# Substitutions in a minibinder against a PadR domain protein

The target was the transcription regulator PadR N-terminal domain-containing protein.

Target sequence: MGNSKLYRGSLHTIILKLLEEHGKMYGYEITQKVKEITKGELNITEGALYPALHKLEAEELLDVEIAKVENRLRKYYKLTEKGSIETESKLKELEEYIRNMHTLVNAKWSI

Starting binder sequence: SKEIIYKIMDIIDEVITELLEIMEKLKKEGPSKLNKKLIKILKAIIDKLFEEKQELDEILDELDQ

The two are predicted to dock like this:
Amino acid sequence: MGNSKLYRGSLHTIILKLLEEHGKMYGYEITQKVKEITKGELNITEGALYPALHKLEAEELLDVEIAKVENRLRKYYKLTEKGSIETESKLKELEEYIRNMHTLVNAKWSI
Amino acid sequence: SKEIIYKIMDIIDEVITELLEIMEKLKKEGPSKLNKKLIKILKAIIDKLFEEKQELDEILDELDQ
């Protein structure tokens, strides 16, 4: 993971979220979009990206499509129906985790 | 230079195209144990070639910075 360590489960959720929002994307588009959104603070390496994509594909959460765009062959990834359902579940889990961490960081007194 | 990178990408796409054609021929021959193994090997090679093209895309992006 470029300039910071990224938990493996978080990378899977990031990939799924991007594909839900943008439709099909190829690997370079995924890394560029993450870099853009985080203003360069999170740089996904190929060594992290492709094992995650392969695992998500093996879990049948992604489909692949090879297409020629602007005279270049590109391997696109897109969500399956199962992948869309899983994305919603993972985002809900992530949101709850963030809410719990926010509470813990701001707590002064145990209850 | 960018020109060398574009040429490398062109060569890679030509190889991917040829490997895809070979893979389609093996699929049309039907499911043999050998054909299934060769298709798996070809898929792995094709996947690697796409991964290397991403590295080239990243280099091109750096040159535009």

All structures and binding outcomes described here were predicted by computation, and none was measured in an assay.

## Contacts around target R72 and Y50

Trial 1 introduced Y6D, L34R, E51R and Q54H into the starting binder, and the variant ranked higher. Binder D6 kept a backbone hydrogen bond to target R72 and added a salt bridge to it. Binder H54 preserved the glutamine's packing and its hydrogen bonds to target Y50 and the Y28 backbone, losing the one to T31. Binder R51 still lay against target Y50 but lost a hydrogen bond to the target's own H54, while binder R34 made no lasting contact. No substitution could be credited alone, and all four were carried forward in the template, the best design so far.

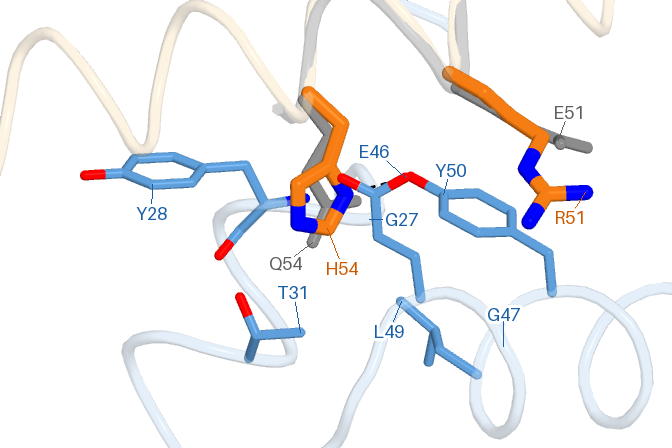
Q54H and E51R near target Y28, T31, E46 and Y50, with old side chains in gray, new ones in orange and target residues in blue. Throughout, dashed lines are the polar contacts of just the one model drawn; a bond that most other predictions lack is treated as absent in the text.

Trial 2 applied D13W and L20I to the template and ranked far lower. Binder D13 had formed a salt bridge with target R72 and a hydrogen bond to the L73 backbone, and binder L20 had rested on target I66. The variant could not be placed reliably, possibly because a bulky indole suited the aspartate's polar site poorly.

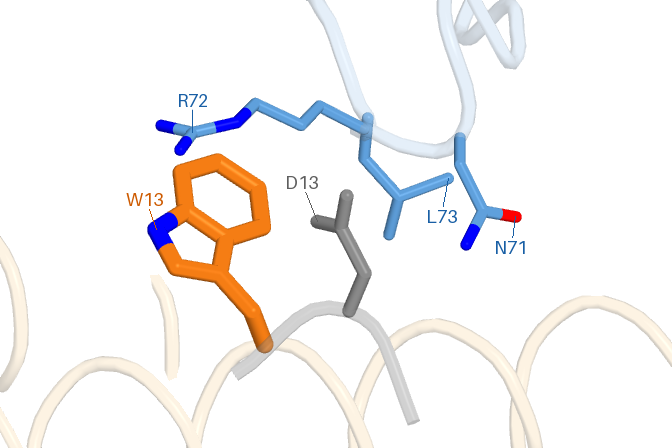
D13W beside target N71, R72 and L73.

In trial 3, R51E, K53L, H54F and E55V were computed to be strongly unfavorable. Binder F54 packed broadly but could not reproduce the histidine's hydrogen bonds to target Y28 and Y50. Binder positions 53 and 13 both lost their hydrogen bonds to the target L73 backbone. Binder E51 brought a like charge near target E46, from which binder V55 disengaged. Added hydrophobic surface apparently did not make up for the polar contacts.

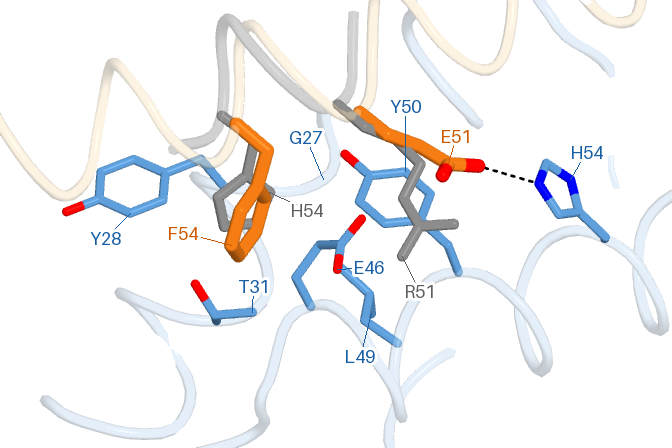
H54F and R51E among target Y28, T31, E46, L49 and Y50.

## Target Y28 and the strand carrying R74

With D57H and D61S in trial 4, the modelled interface deteriorated sharply. Binder D57 had packed against target Y28 and formed a salt bridge with R74, whereas binder D61 had only grazed the target. Neither replacement held a contact, and the binder shifted, with its H54 leaving target G27 and E46. Loss of the acid at position 57 was the likelier cause.

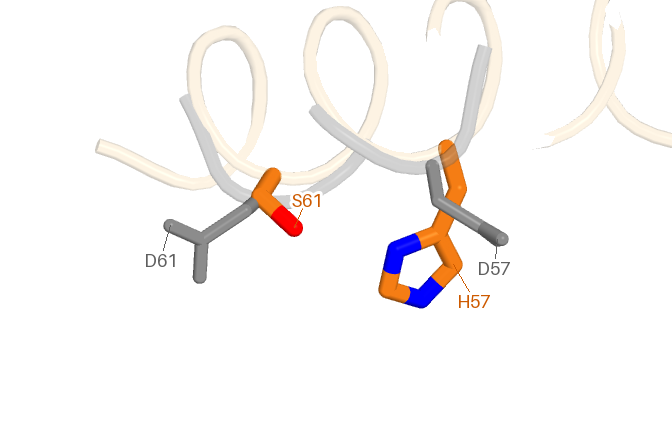
D57H and D61S, with the old binder laid onto the new pose and no target residue near enough to draw.

Trial 5 combined D6I with F50L and was far inferior by the score. No dependable binding pose emerged. In the template, binder F50 had spanned target I66, L73, R74 and K75, a patch that the smaller leucine would probably cover less well. D6I also removed an acid paired with target R72, so the effects could not be separated.

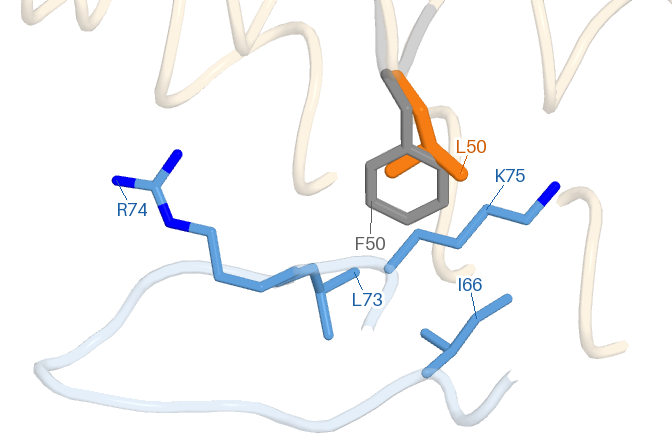
F50L against target I66, L73, R74 and K75, with the variant laid onto the template's pose.

Trial 6, comprising M9I, L20W, H54T and E55H, ranked far below the template. Binder T54 only brushed target E46 and Y50, suggesting that threonine was too short for the histidine's site. Binder I9 lost the methionine's packing against target R72, and binder D57 left target Y28. Binder W20 still met target I66 and binder H55 hydrogen-bonded to target E46, but these contacts evidently did not compensate.

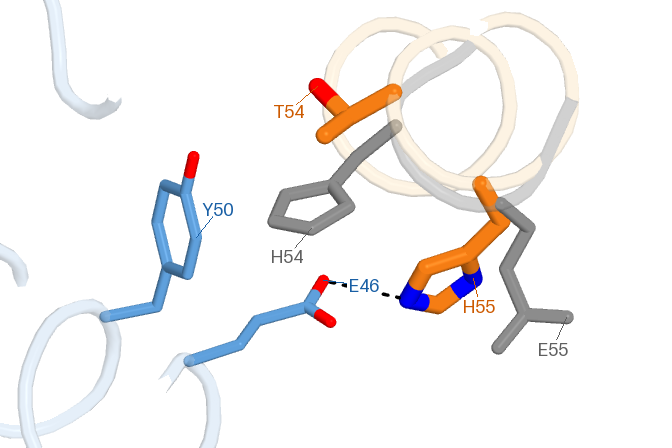
H54T and E55H near target E46 and Y50, with the old binder laid onto the new pose.

F50E, R51L, H54Y and E58H, made together in trial 7, were predicted to diminish binding greatly. The variant's placement was too uncertain for new contacts to be read. Both of the binder's most extensively packed residues, F50 and H54, had been replaced, and a carboxylate facing the nonpolar target I66 and L73 was plausibly costly.

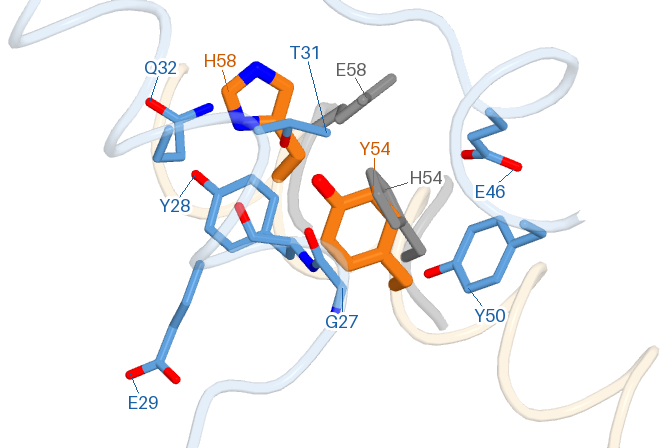
H54Y and E58H near target Y28, Q32, E46 and Y50, with the variant laid onto the template's pose.

Trial 8 tested D57K and D64S, and the pair was computed to be highly unfavorable. No reliable complex was obtained. Since binder D64 had made no stable contact, the probable cause was D57K, which put a positive charge where an acid had paired with target R74.

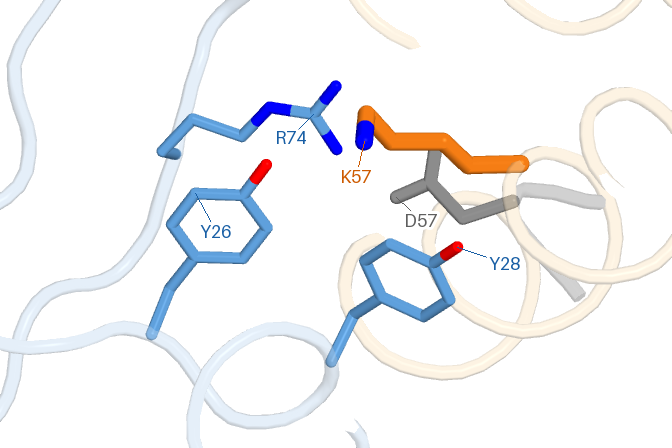
D57K beside target Y26, Y28 and R74, with the variant laid onto the template's pose.

In trial 9, the variant with R51N and D57E ranked much lower. Binder E57 kept the salt bridge to target R74 but no longer packed against Y28. Binder N51 lost contact with target Y50, and binder H54 exchanged its hydrogen bond to that tyrosine for one to target E46. Conserving the charge at position 57 thus seemed insufficient when the surrounding packing loosened.

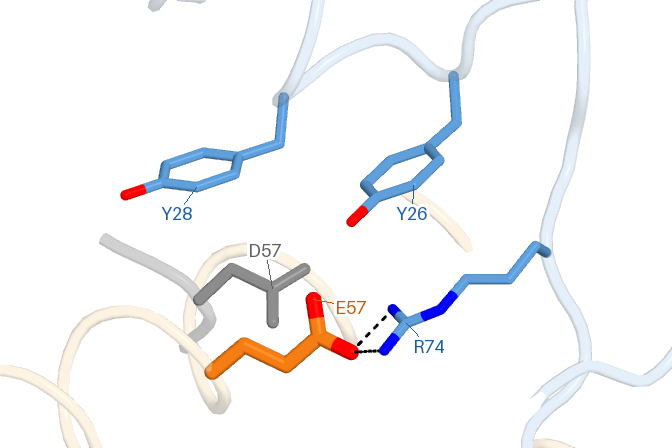
D57E beside target Y26, Y28 and R74.

Trial 10 introduced K53Q and D61E and left the ranking about unchanged. Binder Q53 kept the hydrogen bond to the target L73 backbone while removing a positive charge near R74. Binder E61 gained hydrogen bonds to target Y28 and Q32 and a salt bridge to K35. The contacts did not explain why these gains brought no advantage, and the template was retained.

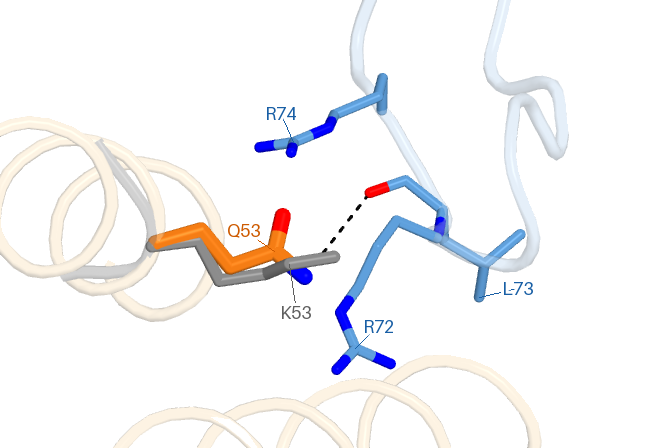
K53Q next to target R72, L73 and R74.

The modelled interface deteriorated markedly with H54V and E58N in trial 11. Of the histidine's contacts, binder V54 retained only packing against target Y28, and binder D57 lost its salt bridge to target R74. New hydrogen bonds, from binder N58 to target E46 and from binder D61 to target Y28, appeared to be poor substitutes.

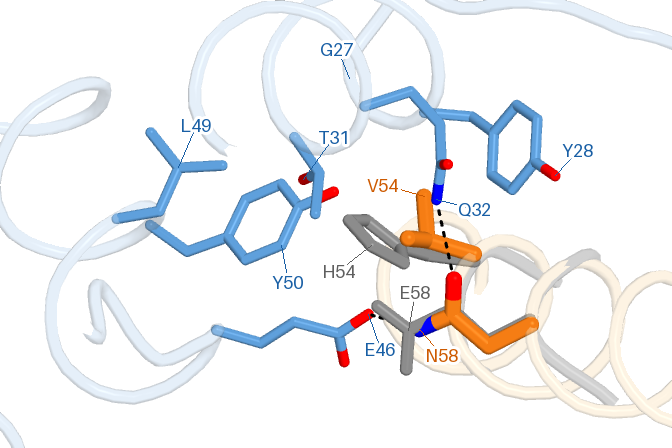
H54V and E58N among target Y28, T31, Q32, E46 and Y50.

## Charged contacts at target K68, R72 and E46

Trial 12 reversed two charges, with D10K and K53E, and was far inferior by the score. Binder K10 lost the salt bridge to target R72, and the backbone hydrogen bond from binder D6 to that arginine also disappeared. Binder E53 lost the hydrogen bond to the target L73 backbone, consistent with the site needing a donor, which lysine and glutamine supplied but glutamate and leucine could not.

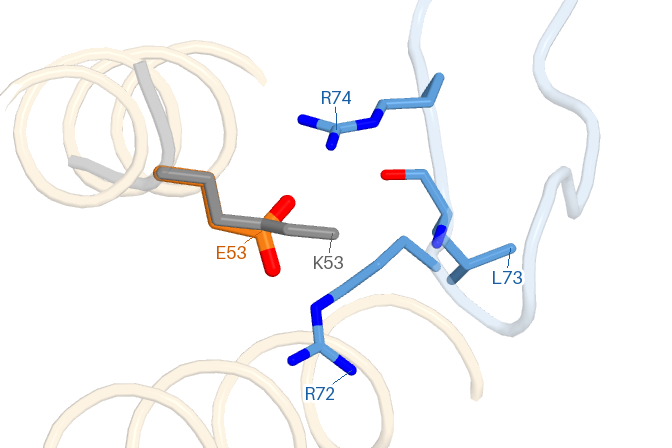
K53E next to target R72, L73 and R74.

Trial 13 paired T17E with E55V and was predicted to boost binding. Where binder T17 had scarcely reached target L73, the glutamate packed against it and formed a salt bridge with target K68. Binder V55 lay against target E46 without the former charge repulsion, although a backbone hydrogen bond was lost. Target E46 also gained a salt bridge with binder R51 and was no longer close to binder E58. Better charge matching at either site could account for the gain, and both substitutions entered the template.

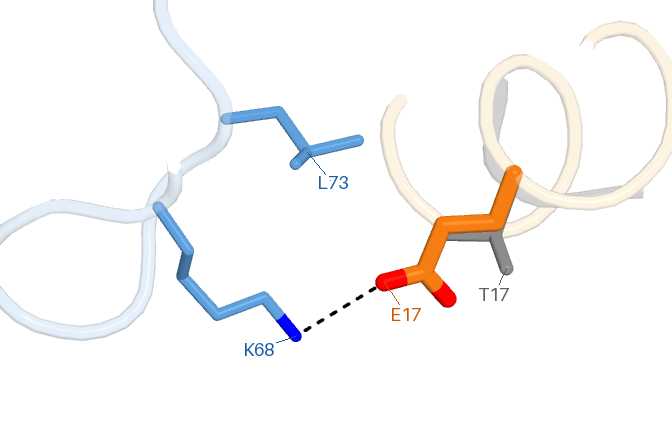
T17E beside target K68 and L73.

In trial 14, K2M and L42A ranked about level with the new template and were not adopted. Neither position engaged the target consistently before or after substitution, in keeping with the neutral result.

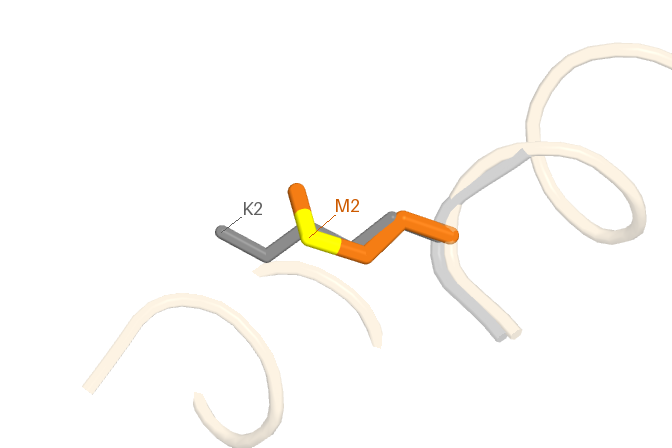
K2M, with no target residue near enough to draw.

Trial 15 combined D6N, E17W, L20F and D61E and ranked far lower. The variant had no trustworthy pose. It lacked the acids at positions 6 and 17 that had paired with target R72 and K68, and its two new aromatic rings may have crowded target I66 and L73. D61E, tolerated in trial 10, was a less likely cause.

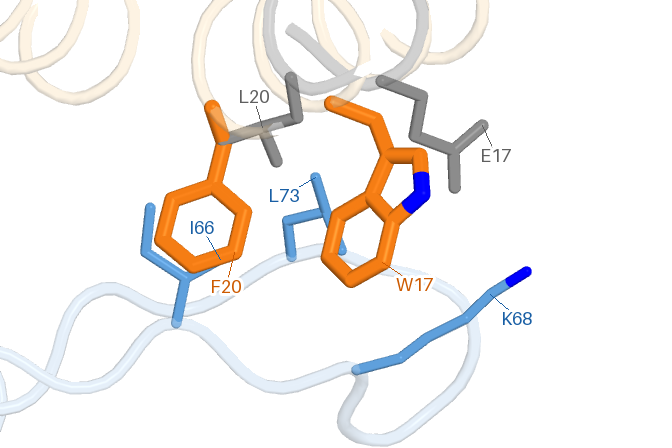
E17W and L20F near target I66, K68 and L73, with the variant laid onto the template's pose.

D6P, M9Y, I16A and I46V were computed to be unfavorable in trial 16. Binder P6 lost both interactions with target R72 and, as a proline, may have disturbed the first helix, although binder Y9 still packed against that arginine. The smaller binder residues A16 and V46 drew back from target L73 and I66, respectively, so thinner hydrophobic packing probably contributed.

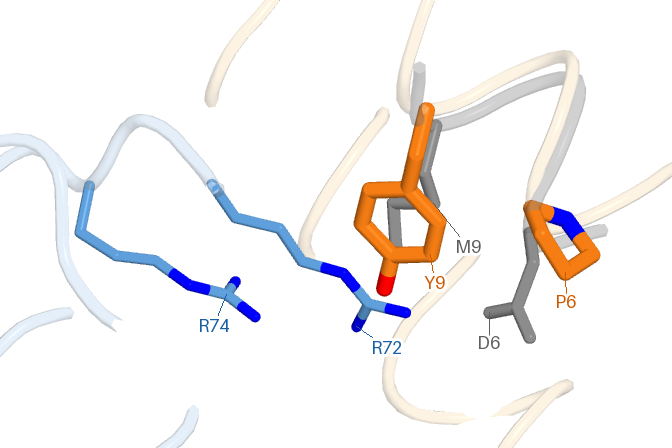
M9Y and D6P near target R72 and R74.

Trial 17, with D6R, E17I, K25R and D57E, ranked below the template. Binder R6 made only glancing contact with target R72, and binder I17 kept its packing against target L73 but lost the salt bridge to K68. Binder E57 retained packing against target Y28 and the R74 salt bridge, losing a backbone hydrogen bond to Y28. Binder R25 had no persistent contact. Any of the lost polar interactions might have contributed.

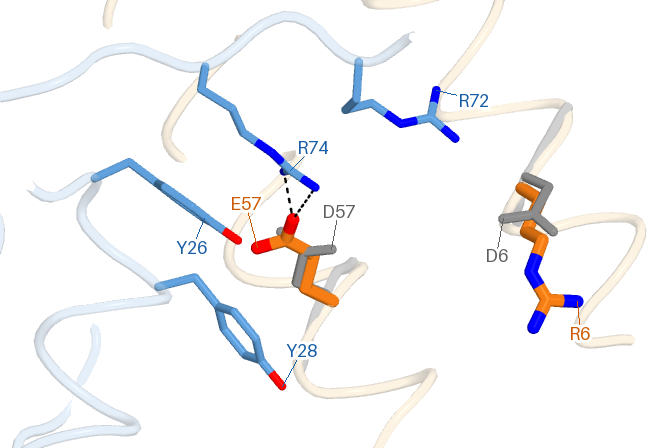
D57E and D6R with target Y26, Y28, R72 and R74.

Trial 18 introduced D6K, E17I, I45K and R51E and was roughly equivalent by the score, so the template stood. The salt bridges from binder positions 6, 17 and 51 were all lost, and binder K45 held no contact. Binder E51 sat near the like-charged target E46 but hydrogen-bonded to target H54, against which binder D47 now packed. These gains may have offset the losses, though the contacts did not fully explain the tie. The result suggested that those salt bridges were dispensable, and that D57E may have mattered in trial 17.

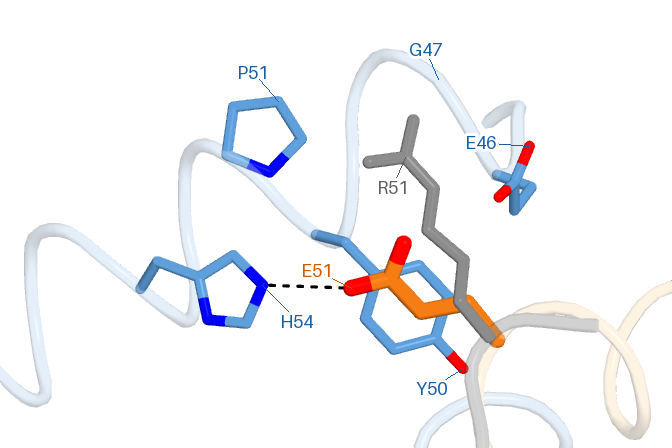
R51E among target E46, G47, Y50, P51 and H54.

## The whole interface

The best design was the template established in trial 13, which carried Y6D, T17E, L34R, E51R, Q54H and E55V. It ranked far higher than the starting binder, and its interface was predicted with confidence.

Final binder sequence: SKEIIDKIMDIIDEVIEELLEIMEKLKKEGPSKRNKKLIKILKAIIDKLFREKHVLDEILDELDQ

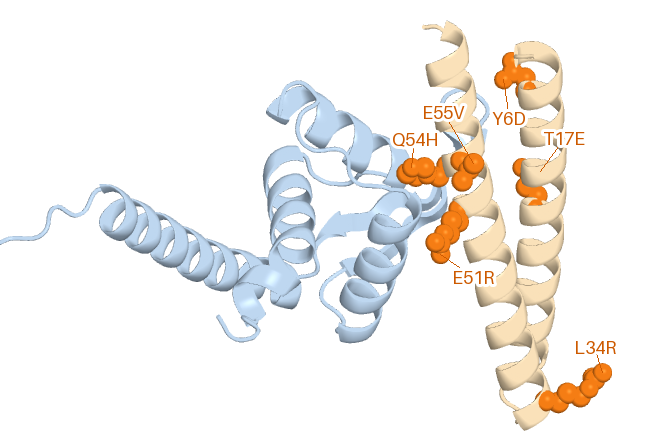
The whole final complex, with the target in pale blue, the binder in pale orange and side chains that differ from the start as orange spheres.

The predictions favored a binder anchored by three residues of its second helix: phenylalanine at position 50 covering target I66 and L73 to K75, histidine at 54 both packing against and hydrogen-bonding to target Y28 and Y50, and aspartate at 57 pairing with target R74. Every variant that replaced one of them ranked lower, though always alongside other substitutions. Glutamine made similar contacts at position 54, and a hydrogen-bond donor such as lysine or glutamine suited position 53.

On the binder's first helix, the predictions favored keeping D10 and D13 beside target R72 and L73, with binder M9, I16 and L20 supplying nonpolar packing. Acids at binder positions 6 and 17, arginine at 51 and valine at 55 accompanied the gains, but the first three appeared replaceable. The changes to avoid, by these predictions, were small or purely hydrophobic side chains at binder position 54, loss of the ring at 50, charge reversal opposite target R74 or at binder position 10, and bulky aromatics at binder positions 13, 17 and 20.